Engineer: The target is a putative reductase from Pseudomonadota, possibly just one domain of it, and the binder is an antibody Fv.

Target: MNIILYGINNCDSVKKARQWLAAQAIEHQFIDFKKQAPDENLIRQWLEQIELAQVLNKRSSTWRGLSIEEQAQAETTSGAIALMMQYPNLIKRPLLQHAGGIALGFDAALYTQLFCE

Starting Fv: VH: EVQLQESGPSLVKPSQTLSLTCSVTGDSVILSYWSWIRKFPGNKLEYMGYIDSSGNAYYHPSLKSRISITRDTSKNQYYLQLNSVTTEDTATYYCARRPLRYWGQGTSVTVSS VL: DIVLTQSPATLSVTPGDSVSLSCRASQSVVDHLHWYQQKSHESPRLLIKYASELASGIPSRFSGSGSGTDFTLSINSVETEDFGMYFCQQSRTWLYTFGGGTKLEIK

Where is the site?

Analyst: It spans several helices and a neighbouring strand region. The heavy chain (HC) reaches from the Gly100 and Leu114 patch across to Glu51, while the light chain (LC) meets Arg44, Glu48 and Glu75 to Thr77. Residues without HC or LC are the target's, and numbering is sequential along each chain. All structures and binding effects here are computed, not measured.

Engineer: Each variant is compared with the parent, the best design so far. Describe the predicted effect of HC leucine 31 to proline with HC proline 99 to leucine.

Analyst: Decline, a large one. In the parent, HC Leu31 lies against Gly101, Ile102, Ala103, Leu110 and Leu114, and HC Pro99 against Gln49, Ile50 and Glu51. The variant has no reliable placement. Moving prolines may reshape both loops.

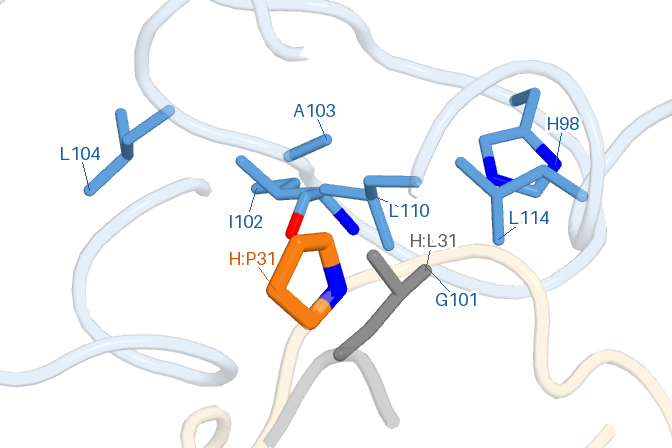
HC leucine 31 to proline, laid onto the parent's pose near Ala103, Leu110 and Leu114, with the old side chain gray, the new orange and the target blue. These views use one predicted model apiece and draw its polar contacts as dashes; the text counts only contacts that most of the models share.

Engineer: Does HC leucine 31 to isoleucine with HC proline 99 to valine make the binder stickier?

Analyst: No, it is predicted to be less sticky. HC Val99 keeps proline's neighbours, but HC Ile31 retains only Leu114. Hydrogen bonds from HC Ser28 to Gly100 and HC Thr73 to Gln113 disappear. HC Arg101 gains a salt bridge to Glu48, though LC Glu53 comes close to that same negative charge.

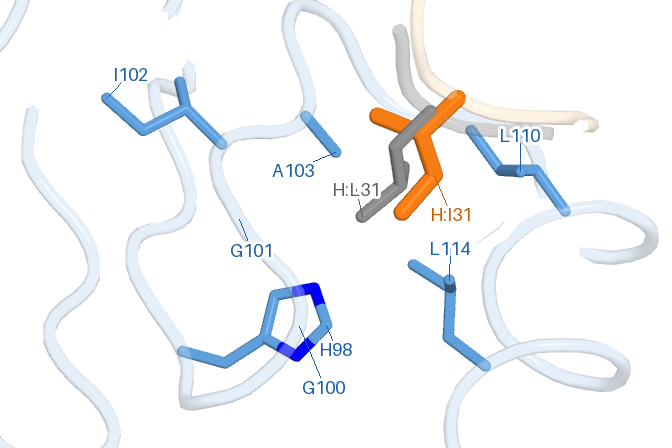
HC leucine 31 to isoleucine near Gly101, Leu110 and Leu114.

Engineer: Gain, loss or neutral for LC aspartate 31 to proline, LC tyrosine 50 to phenylalanine and LC glutamate 53 to aspartate?

Analyst: A large predicted loss, with no dependable pose. In the parent, LC Asp31 hydrogen-bonds to Thr77's side chain and backbone, LC Tyr50 rests against Thr77, and LC Glu53 pairs with Arg44. Proline cannot reproduce aspartate's bonds, though the edits are not separated here.

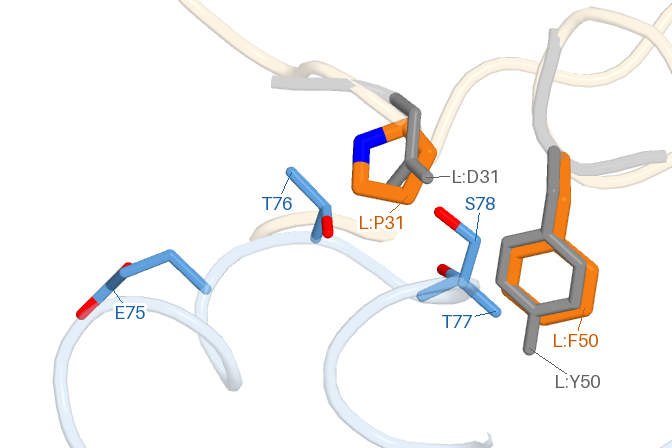
LC aspartate 31 to proline and LC tyrosine 50 to phenylalanine, laid onto the parent's pose near Thr76 and Thr77.

Engineer: How does HC tyrosine 33 to aspartate with LC aspartate 31 to serine fare?

Analyst: Decline, as modelled. The pose is uncertain, but the edits remove the ring lying against Gln54 and the carboxylate bonded to Thr77. Either could matter.

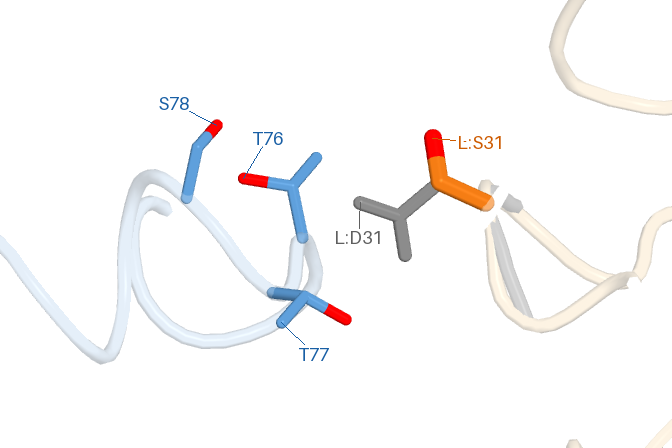
LC aspartate 31 to serine, laid onto the parent's pose near Thr76, Thr77 and Ser78.

Engineer: Is it stickier with HC serine 32 to leucine, HC tyrosine 33 to glycine and LC aspartate 31 to glutamate?

Analyst: No, far less sticky by prediction, and without a settled pose. HC Ser32 only grazes Gln49, so leucine adds bulk there, while glycine removes the ring beside Gln54. Glutamate keeps the charge but may overreach Thr77.

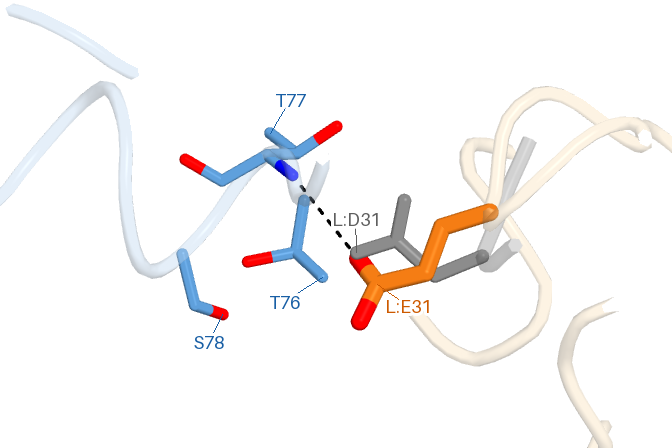
LC aspartate 31 to glutamate near Thr76, Thr77 and Ser78.

Engineer: Label HC leucine 31 to isoleucine, alone, as gain, loss or neutral.

Analyst: A predicted loss. Isoleucine holds Leu110 and Leu114 but gives up Gly101, Ile102 and Ala103. HC Ser28 loses its backbone bond to Gly100, although LC Ser56 gains a hydrogen bond to Glu48. Branching nearer the backbone probably suits this patch less well than leucine's shape.

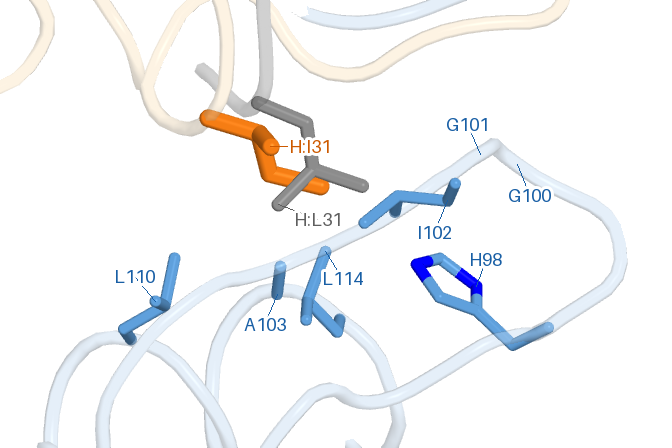
HC leucine 31 to isoleucine near Ile102, Ala103, Leu110 and Leu114.

Engineer: Describe the effect of HC aspartate 27 to glutamate, HC proline 99 to glutamate and LC tyrosine 96 to glutamate.

Analyst: A steep computed decline, with no trustworthy pose. HC Asp27 only brushes Gly100 and Gly101, but HC Pro99 lies against Glu51 and LC Tyr96 hydrogen-bonds to it. New negative charges there plausibly repel it.

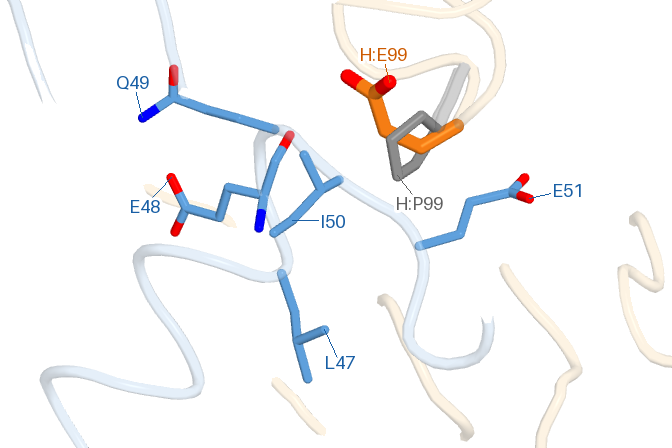
HC proline 99 to glutamate, laid onto the parent's pose near Glu48, Gln49, Ile50 and Glu51.

Engineer: Do HC serine 28 to leucine and LC valine 30 to glycine make it stickier?

Analyst: No, less sticky is the prediction, and the placement is unclear. HC Ser28 bonds to Gly100 through its backbone, which leucine could in principle still do. Glycine removes the side chain touching Thr76 and may loosen its loop. Neither edit is isolated.

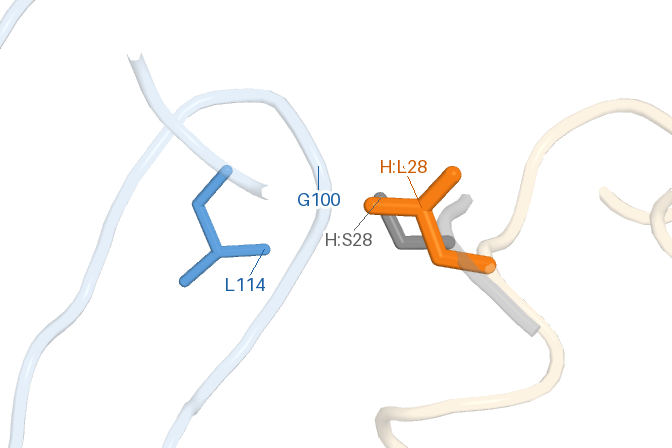
HC serine 28 to leucine near Gly100 and Leu114.

Engineer: Gain, loss or neutral for LC aspartate 31 to tyrosine?

Analyst: A large predicted loss from this edit alone, leaving no reliable pose. A bulky ring replaces the compact carboxylate that touches Thr76 and bonds to Thr77. With the earlier replacements, this suggests that both size and hydrogen-bond geometry matter here.

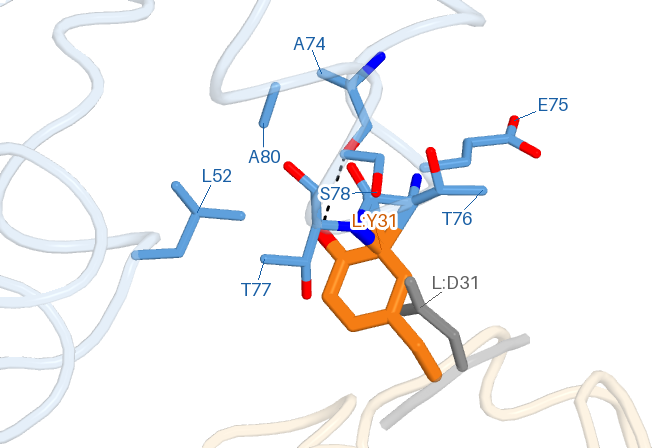
LC aspartate 31 to tyrosine near Glu75, Thr76 and Thr77.

Engineer: A verdict on LC glutamate 53 to aspartate, alone?

Analyst: Unchanged, roughly, in the prediction. The shorter acid sheds some packing against Arg44 but keeps the salt bridge, so charge seems to matter more than length. The parent stays.

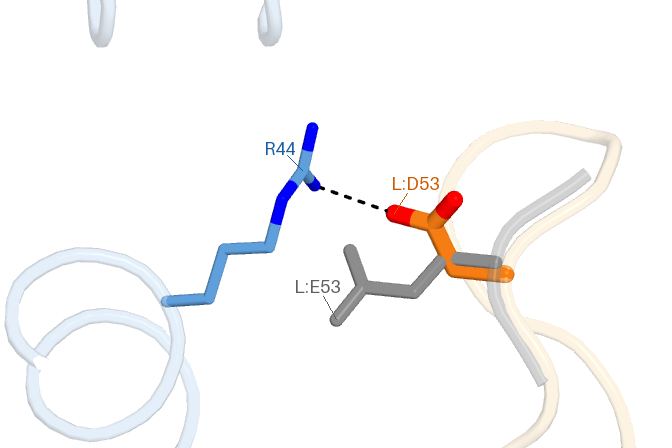
LC glutamate 53 to aspartate near Arg44.

Engineer: Is it stickier with HC serine 54 to tyrosine and LC valine 30 to serine?

Analyst: No, it is expected to be much less sticky, with no clear pose. HC Ser54 has no lasting target contact, and serine at LC 30 offers less nonpolar surface to Thr76. These contacts hardly explain so large a drop.

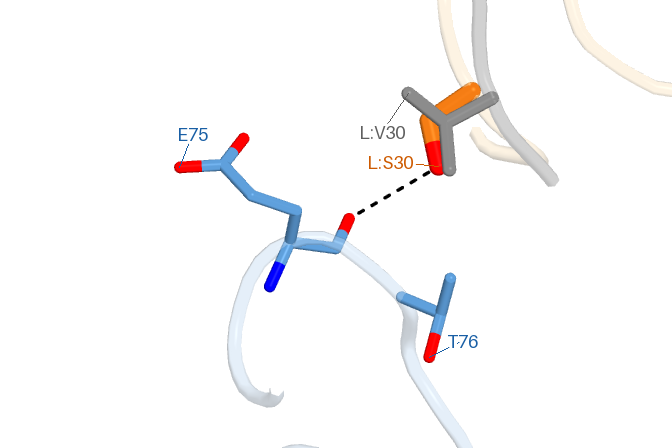
LC valine 30 to serine near Glu75 and Thr76.

Engineer: How would you label HC arginine 97 to leucine with HC proline 99 to leucine?

Analyst: A heavy predicted loss, with uncertain placement. HC Arg97 lies along Gln49 and hydrogen-bonds to Glu48's backbone, which leucine's side chain cannot do. The pair also removes a positive charge from an acidic neighbourhood and proline's restraint on the loop.

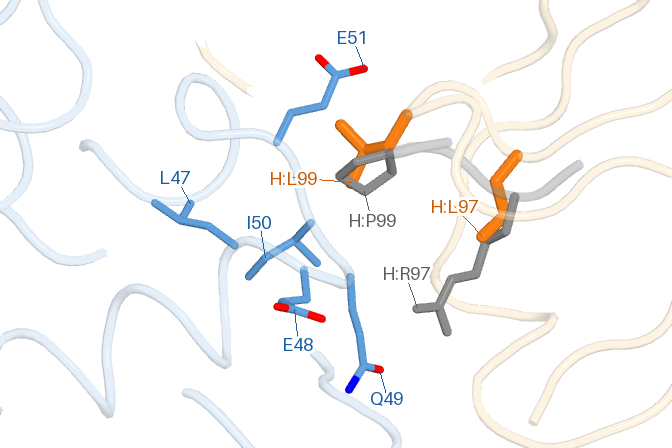
HC arginine 97 to leucine and HC proline 99 to leucine near Glu48, Gln49 and Glu51.

Engineer: Describe the binding consequence of HC glycine 26 to tyrosine.

Analyst: Essentially none is predicted, so the parent stays. Glycine skims Ala99, and tyrosine finds no consistent partner. HC Arg97's bond to Glu48 drops out without evident cost.

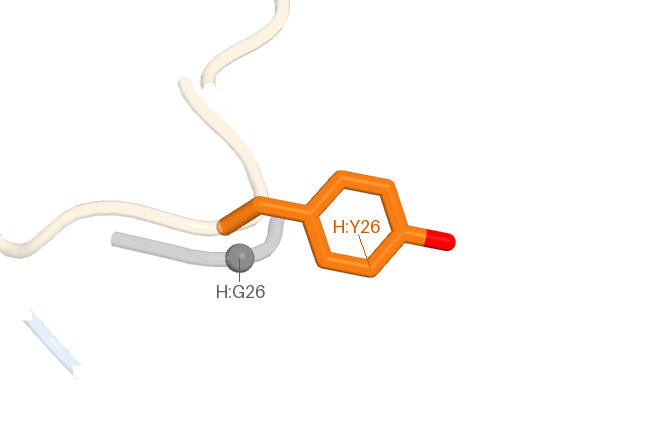
HC glycine 26 to tyrosine, with no target residue close enough to draw.

Engineer: Does LC valine 30 to isoleucine make it stickier?

Analyst: No, about equally sticky as modelled, and it is not kept. The contact shifts from Thr76 to Glu75, while LC Arg92 loses its salt bridge to Glu75. The changes may offset each other.

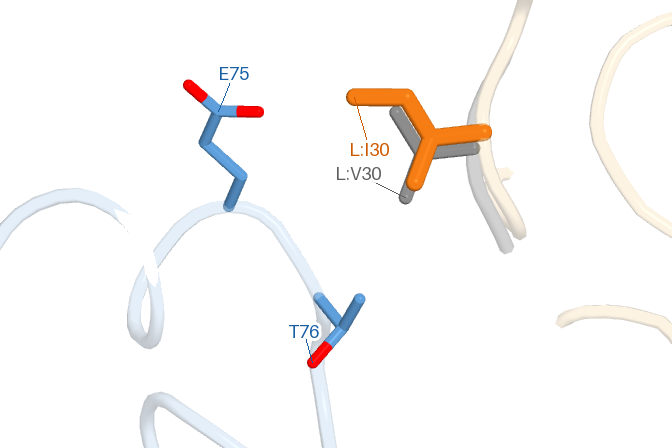
LC valine 30 to isoleucine near Glu75 and Thr76.

Engineer: Gain, loss or neutral for HC serine 28 to tryptophan?

Analyst: A large predicted gain, and this becomes the parent. Serine offers a backbone bond to Gly100, whereas tryptophan lies against His98, Ala99 and Leu114. Its broad ring probably covers surface that serine leaves open. That apparently outweighs losing the backbone bond, HC Arg97's bond to Glu48 and LC Asp31's bond to the Thr77 side chain.

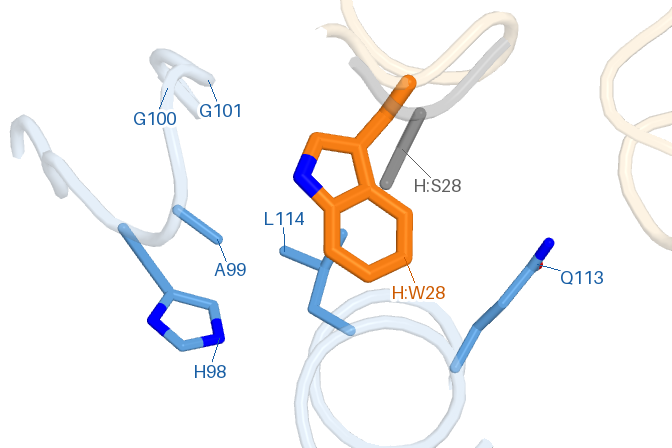
HC serine 28 to tryptophan near His98, Ala99, Gly100 and Leu114.

Engineer: What about HC aspartate 27 to asparagine with LC threonine 93 to serine?

Analyst: Improvement, by prediction, and both edits carry forward. Aspartate only brushes Gln49, Gly100 and Gly101, while asparagine, whose amide can donate, hydrogen-bonds to Gly100's backbone. HC Trp28 and HC Leu31 also close on Gly100, and the backbone bond at HC 28 returns. They release Ala99 and Ile102 respectively, and HC Pro99 releases Glu48. LC 93 makes no stable contact either way, so asparagine is the likelier contributor, though it is not isolated.

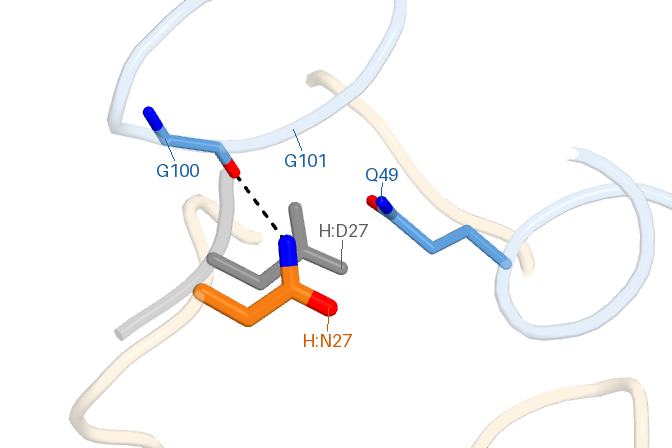
HC aspartate 27 to asparagine near Gln49, Gly100 and Gly101.

Engineer: Is it stickier with HC serine 54 to lysine, LC histidine 32 to glycine and LC tyrosine 96 to phenylalanine?

Analyst: Yes, predicted stickier, and all three join the parent. The contacts do not explain why. HC 54 stays without a regular partner, glycine forfeits histidine's hydrogen bond to Glu75's backbone, and phenylalanine only grazes Glu51, to which tyrosine bonds.

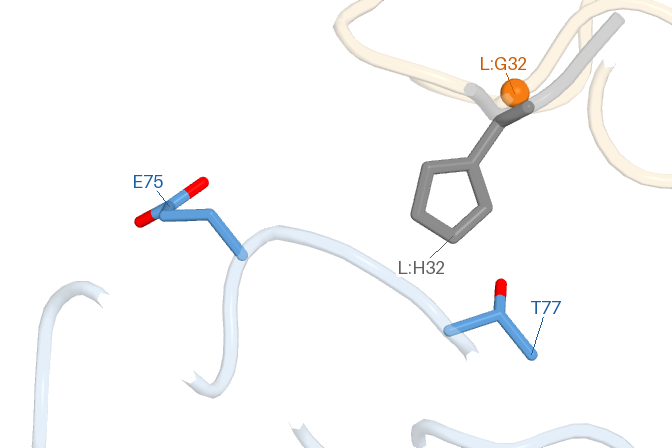
LC histidine 32 to glycine near Glu75 and Thr77.

Engineer: Label HC arginine 97 to asparagine as gain, loss or neutral.

Analyst: A large predicted loss. Arginine's bond to Glu48's backbone is back in this parent, and asparagine makes it too. But HC Pro99 loses Ile50 and Glu51, despite new contacts from HC Asn27 to Gln49 and LC Glu53 to Arg44. Arginine's length or charge may help seat the loop, which would also fit the earlier leucine variant.

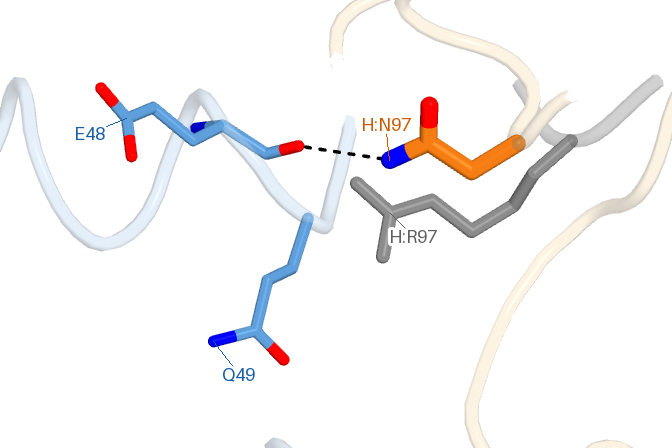
HC arginine 97 to asparagine near Glu48 and Gln49.

Engineer: Which design is best overall?

Analyst: The parent with HC Asn27, Trp28 and Lys54 and LC Gly32, Ser93 and Phe96. It is predicted to bind far better than the start, with a confidently modelled interface.

Final Fv: VH: EVQLQESGPSLVKPSQTLSLTCSVTGNWVILSYWSWIRKFPGNKLEYMGYIDSKGNAYYHPSLKSRISITRDTSKNQYYLQLNSVTTEDTATYYCARRPLRYWGQGTSVTVSS VL: DIVLTQSPATLSVTPGDSVSLSCRASQSVVDGLHWYQQKSHESPRLLIKYASELASGIPSRFSGSGSGTDFTLSINSVETEDFGMYFCQQSRSWLFTFGGGTKLEIK

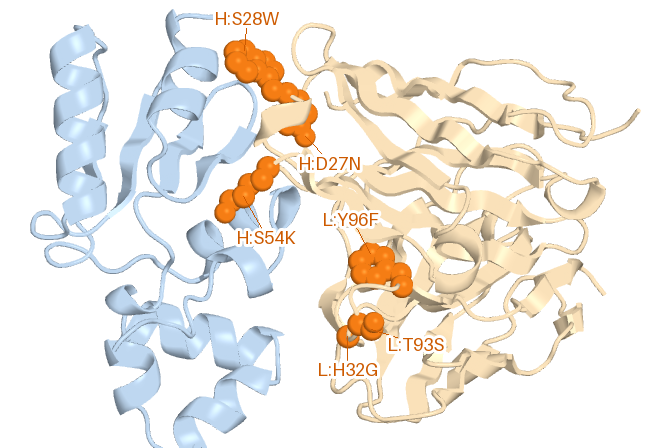
The final complex, with the target pale blue, the binder pale orange and side chains that differ from the start as orange spheres.

Engineer: What does this target want from a binder?

Analyst: The predictions favor a broad aromatic at HC 28 against His98 and Leu114, and leucine at HC 31 against Ala103, Leu110 and Leu114. A neutral amide at HC 27, bonded to Gly100, probably helps.

Around Glu48 and Glu51, they favor arginine at HC 97 and retaining HC Pro99, with HC Arg98, HC Arg101 and LC Lys49 supplying salt bridges. The light chain also offers a compact aspartate at LC 31 for Thr77, an acid at LC 53 for Arg44, and valine or isoleucine at LC 30.

They argue against early branching at HC 31, bulk at LC 31 and shortening HC Arg97. Adding acids near Glu51 or removing HC Tyr33's ring also looks unfavorable, though that evidence comes only from combined edits.